Scientist: A phenylalanine on a helix of this bacterial plasmid stabilization protein meets both CDR1 and CDR2 of our nanobody.

The target is MFQLIFTESYFKKEKTFLKKHNELTDKYKNILKLLELNPNHPSLKLHKLQGKFQDKYAISLTYSYRILLSFAVVENEILLIDIGNHEDVY

The starting nanobody, numbered sequentially, is EVQLVESGGGLVQPGGSLRLSCAASGFTVSDYTMSWVRQAPGKGLEWVSYIYPNVDVTNYADSVKGRFTISRDNSKNTLYLQMNSLRAEDTASYYCARRSLRTHELDVWGQGTLVTVSS

Colleague: That is the target's F11. Structures and outcomes here are computed, not measured, with each variant judged by its predicted interface against the best design so far.

Scientist: What does N54K do in the binder's CDR2?

Colleague: It ranks far worse. N54 lies against target F11 and hydrogen-bonds to E14, while the variant has no reliable placement. Lysine may be repelled by the target's nearby K15.

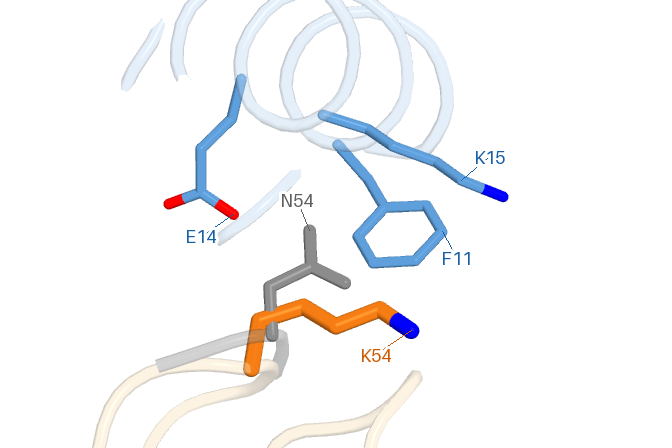
N54K near target F11, E14 and K15, with the old side chain gray, the new one orange and target residues blue. Dashes in these pictures mark polar contacts in a single prediction; a bond that most other predictions lack is treated as absent in the text.

Scientist: And Y50R with Y52G, also in CDR2?

Colleague: Predicted affinity is much lower, and the docking is uncertain. Both tyrosines hydrogen-bond to target E36, and Y52 also bonds to L4's backbone and rests on L4 and F6. Glycine has no side chain to do that, though arginine may share the blame.

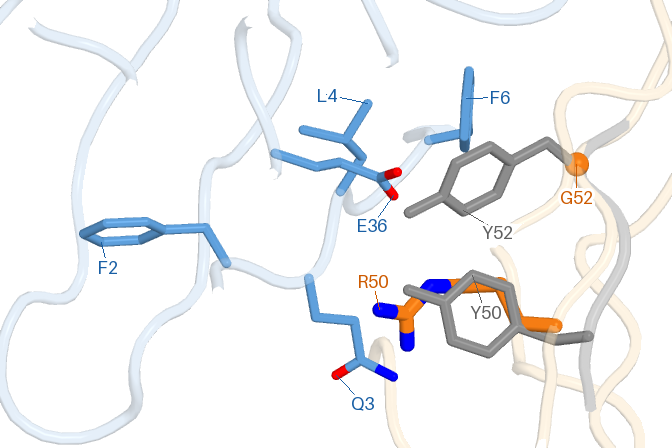
Y50R and Y52G near target Q3, L4, F6 and E36.

Scientist: What about D31T in CDR1 with V55P in CDR2?

Colleague: The predicted effect is strongly negative. D31 touches target F11 and forms a salt bridge with K15, and V55 leans on Y28 and K29. Threonine removes the charge and proline restricts the backbone, but no dependable complex emerges to explain the loss.

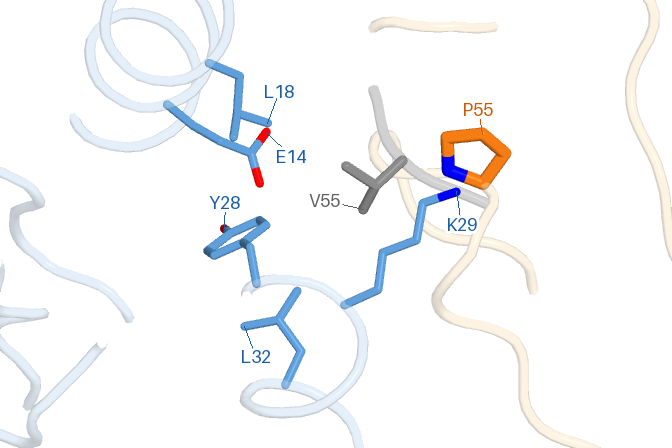
V55P, overlaid on the earlier pose, near target Y28 and K29.

Scientist: How do P53F and N54M fare together?

Colleague: Far worse by the score, with no trustworthy pose. The binder's P53 nestles against target F6 and F11. Phenylalanine might crowd that spot, while methionine gives up N54's bond to E14.

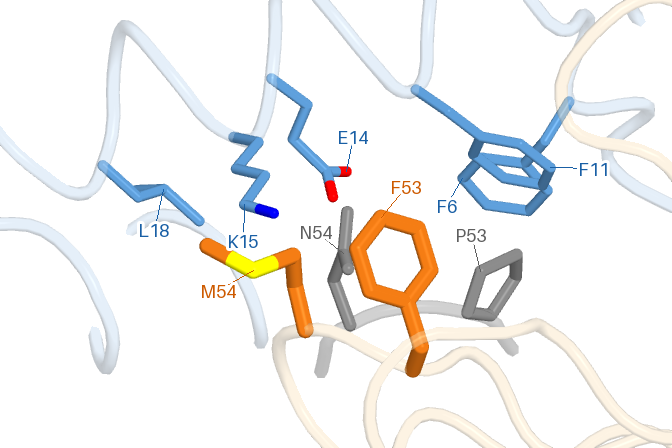
P53F and N54M near target F6, F11 and E14.

Scientist: And N54I with R99Y in CDR3?

Colleague: That variant is predicted to bind much worse. It replaces the binder's hydrogen-bond partners for target E14 and Q3, but its placement is too uncertain to implicate either change.

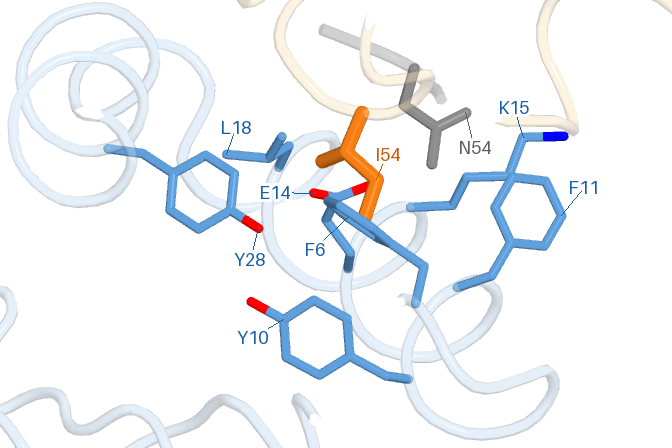
N54I, overlaid on the earlier pose, near target F11, E14 and K15.

Scientist: What happens with Y50S and Y52V?

Colleague: They rank far worse, leaving the binding mode unresolved. These short side chains probably cannot reach target E36 as the tyrosines do, and valine cannot replace Y52's hydroxyl.

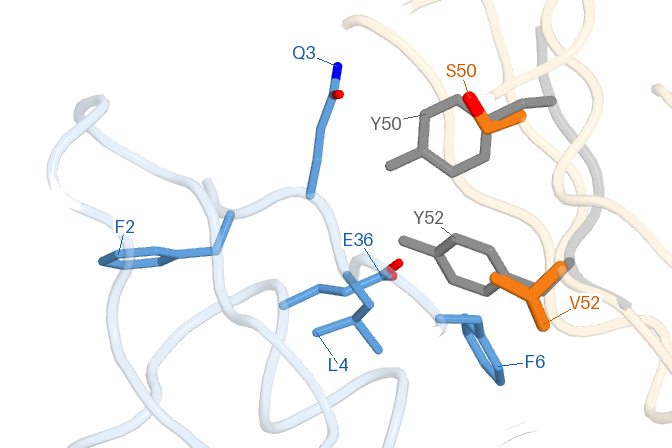
Y50S and Y52V near target Q3, L4 and E36.

Scientist: Suppose V55P comes with D31S.

Colleague: Predicted affinity is again much lower, without a credible pose. Proline recurs, but so does the loss of the charge facing target K15, so the cause stays open.

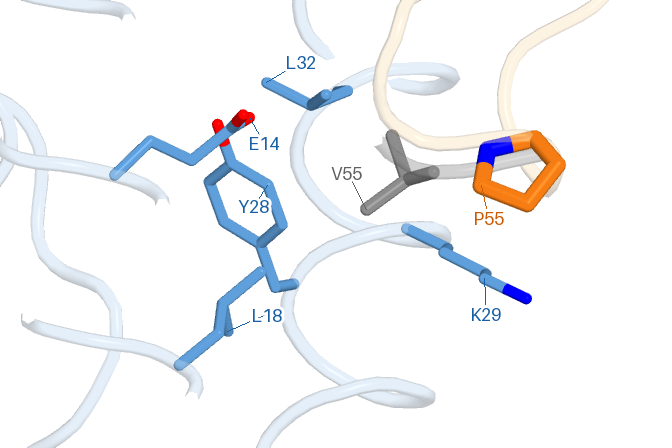
V55P, overlaid on the earlier pose, near target Y28, K29 and L32.

Scientist: What of V57P in CDR2 with R99D?

Colleague: The pair is far inferior by the score and has no settled position. V57 rests on target K29, and R99 bonds to Q3. Proline could distort the loop, or the short, oppositely charged aspartate could be responsible.

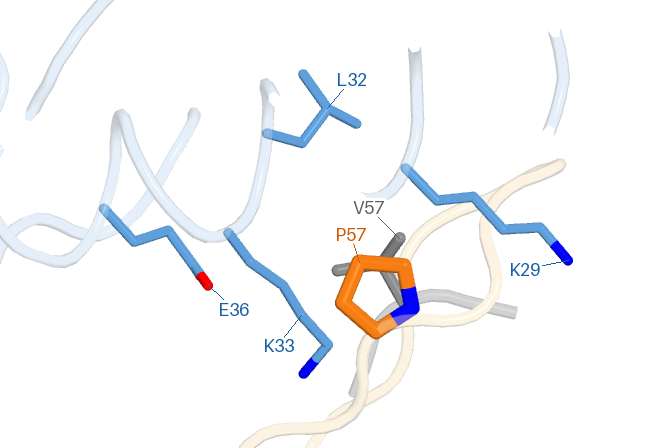
V57P, overlaid on the earlier pose, near target K29 and L32.

Scientist: And Y52M alone?

Colleague: It ranks far worse, with no convincing complex. Methionine is hydrophobic but lacks the ring and hydroxyl, suggesting that greasy bulk cannot replace Y52's packing and bonds to target L4 and E36.

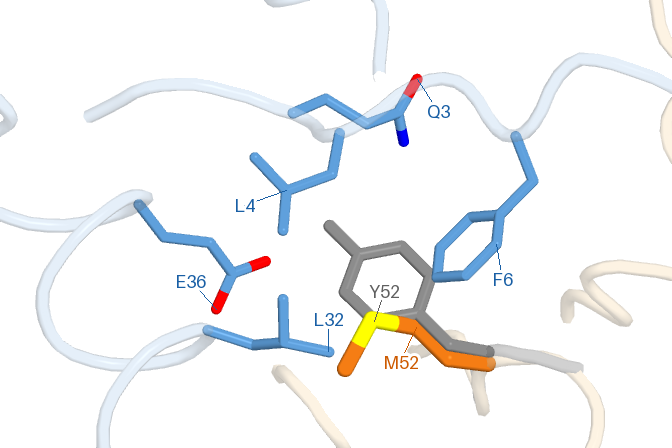
Y52M, overlaid on the earlier pose, near target L4, F6 and E36.

Scientist: How about S30D in CDR1 with N54Y?

Colleague: This ranks better and becomes the best design so far. Binder position 30 only grazes target F11 either way. Y54 trades asparagine's F11 contact and E14 bond for packing against K15 and L18. A ring covering those carbon-rich side chains is the likelier source of the gain, though neither change is isolated.

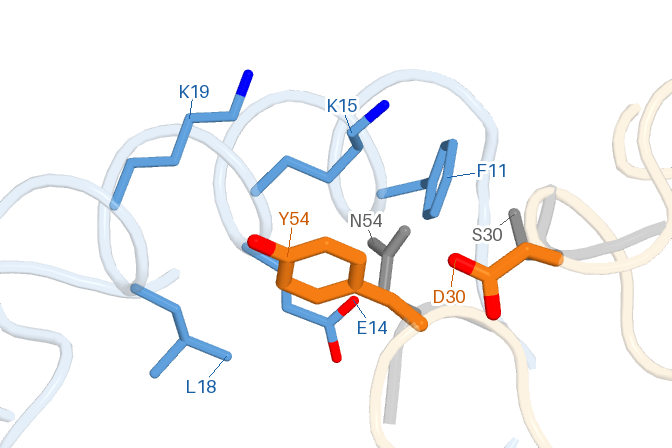
S30D and N54Y near target F11, K15 and L18.

Scientist: On that background, what does L101Y do in CDR3?

Colleague: Predicted affinity is much higher, so it is carried forward. Leucine touches target F6 and E8, and tyrosine extends to T7 and F11, although the binder's H104 loses contact with T7. The broader side chain plausibly fits this aromatic patch more fully.

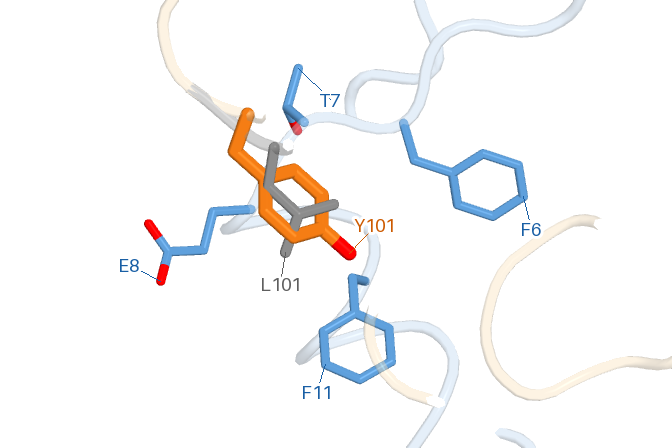
L101Y near target F6, T7, E8 and F11.

Scientist: And T33E in CDR1 with Y101L?

Colleague: The predicted effect is strongly negative. T33 only brushes target F6, whereas E33 hydrogen-bonds to Q3, and L101 gains a backbone bond with E8. But L101 misses F11, and the binder's Y54 slips off E14, which it touches in the best design so far. Undoing the tyrosine could explain the drop.

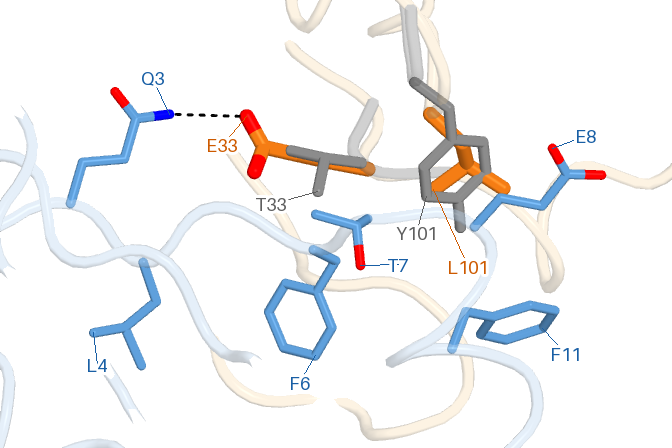
T33E and Y101L near target Q3, F6, E8 and F11.

Scientist: What about D31F with Y101F?

Colleague: They are predicted to bind worse. F31 touches target F11 as aspartate does, while F101 keeps F6, T7 and E8 but loses F11. Tyrosine's hydroxyl may supply that extra reach.

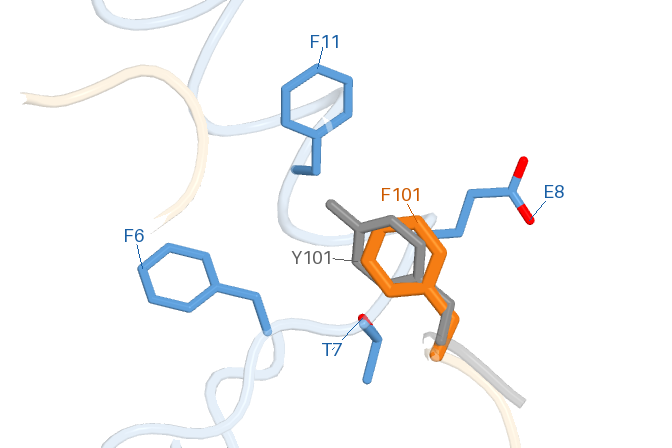
Y101F near target F6, T7, E8 and F11.

Scientist: And D31W with Y101F?

Colleague: That also ranks worse. The larger W31 finds no partner beyond target F11, and F101 again falls short of F11. Both variants also remove an aspartate, so the hydroxyl's role remains unproven.

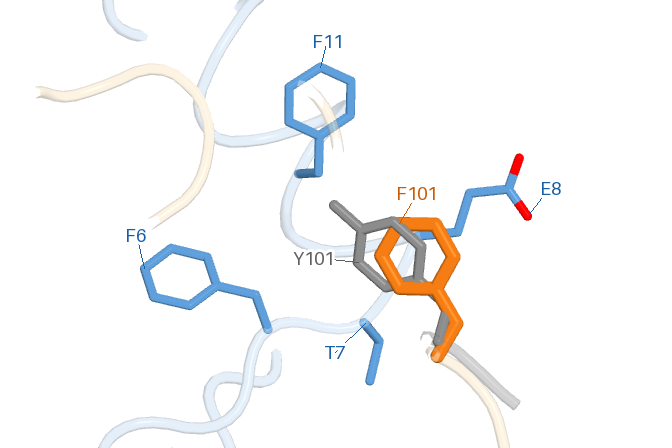
Y101F beside target F6, T7, E8 and F11.

Scientist: How do Y52F and Y101W compare?

Colleague: They are far inferior by the score, and the pose is unreliable. F52 lacks the hydroxyl for bonding to target L4 and E36, while tryptophan may be too bulky beside F6 and F11.

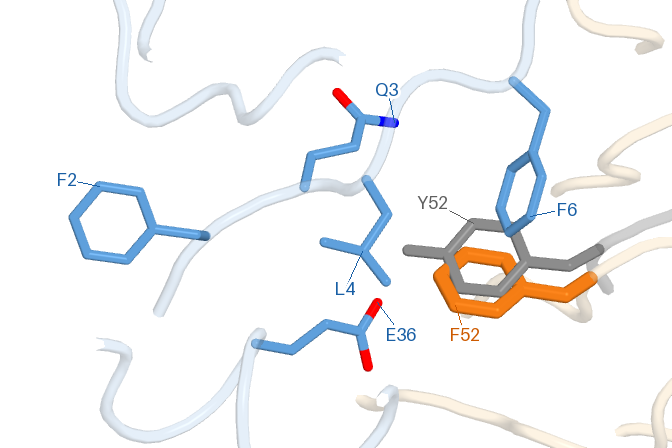
Y52F near target L4, F6 and E36.

Scientist: What follows from Y50Q with Y52L?

Colleague: Much lower predicted affinity. Q50 only skims target Q3 and L4. L52 still lies against L4 and F6, but both tyrosines' hydrogen bonds vanish, and Y54 leaves E14. A new salt bridge from binder D56 to target K29 evidently does not compensate.

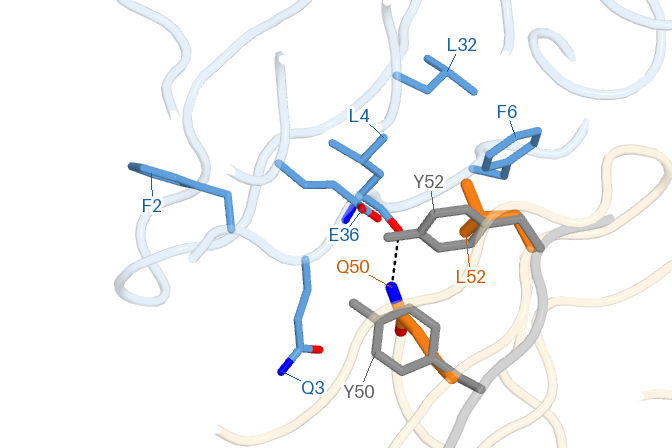
Y50Q and Y52L near target Q3, L4, F6 and E36.

Scientist: And Y54F with Y101N?

Colleague: The variant ranks far worse. F54 retains target E14, K15 and L18 and adds F11, whereas N101 keeps only E8. That points to lost aromatic packing at binder position 101 as the likelier cause.

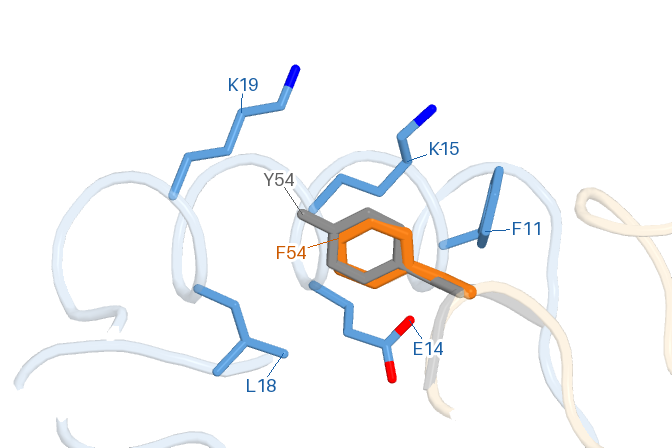
Y54F near target F11, E14, K15 and L18.

Scientist: What does D31L do by itself?

Colleague: Its predicted effect is strongly negative. Leucine still touches target F11. Elsewhere, Y54 loses E14, V55's backbone bonds to K29, and R99 picks up Q3 and I5. These contacts hardly explain the drop. Aspartate's charge may suit nearby K15, even though the best design so far shows no salt bridge there.

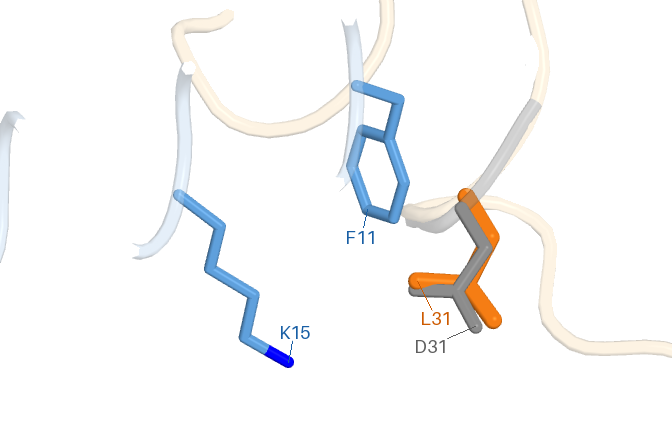
D31L near target F11 and K15.

Scientist: And Y50L with N59L, both in CDR2?

Colleague: The pair is predicted to bind better and is kept. L50 stays against target Q3 but gives up the bond to E36. Where N59 scarcely reaches M1 and E36, L59 sits against both, along with Q3, and the binder's R99 regains its Q3 bond. Added packing may outweigh the lost bond, though the credit cannot be divided.

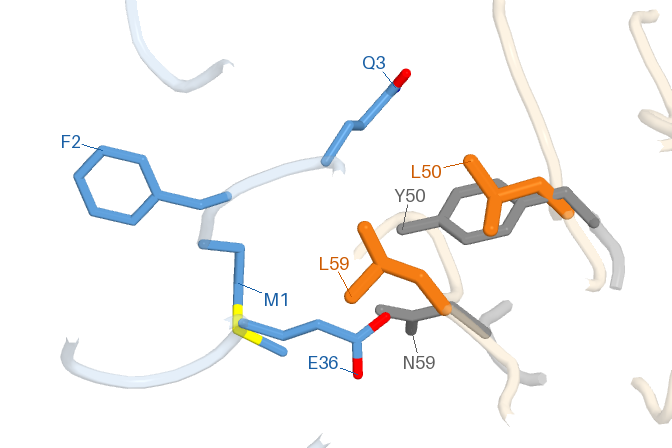
Y50L and N59L near target M1, Q3 and E36.

Scientist: Which design is best overall?

Colleague: The one carrying S30D, Y50L, N54Y, N59L and L101Y. It ranks far better than the start, with a confidently predicted interface.

Its sequence is EVQLVESGGGLVQPGGSLRLSCAASGFTVDDYTMSWVRQAPGKGLEWVSLIYPYVDVTLYADSVKGRFTISRDNSKNTLYLQMNSLRAEDTASYYCARRSYRTHELDVWGQGTLVTVSS

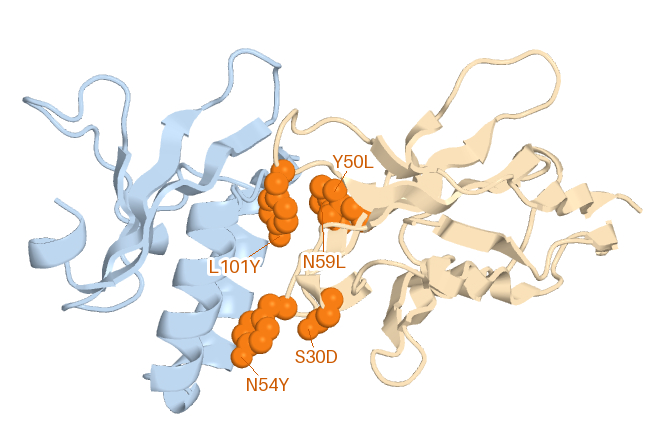
The final complex, with the target pale blue, the binder pale orange and side chains that differ from the start as orange spheres.

Scientist: So what does this target want from a binder?

Colleague: The predictions favor tyrosine at binder position 52, bonded to target E36 and L4's backbone, and tyrosine at 101, covering F6, T7, E8 and F11. They favor another at 54 along E14, K15 and L18, aspartate at 31 beside F11, and paired leucines at 50 and 59 around Q3. The binder's P53, V55, V57 and R99 complete the fit, though they are only changed in pairs.

They disfavor replacing Y52, shrinking Y101, and putting lysine at 54 or a hydrophobic residue at 31. Prolines at 55 or 57 are suspect too, and an extra hydrogen bond or salt bridge is no assurance of better predicted binding.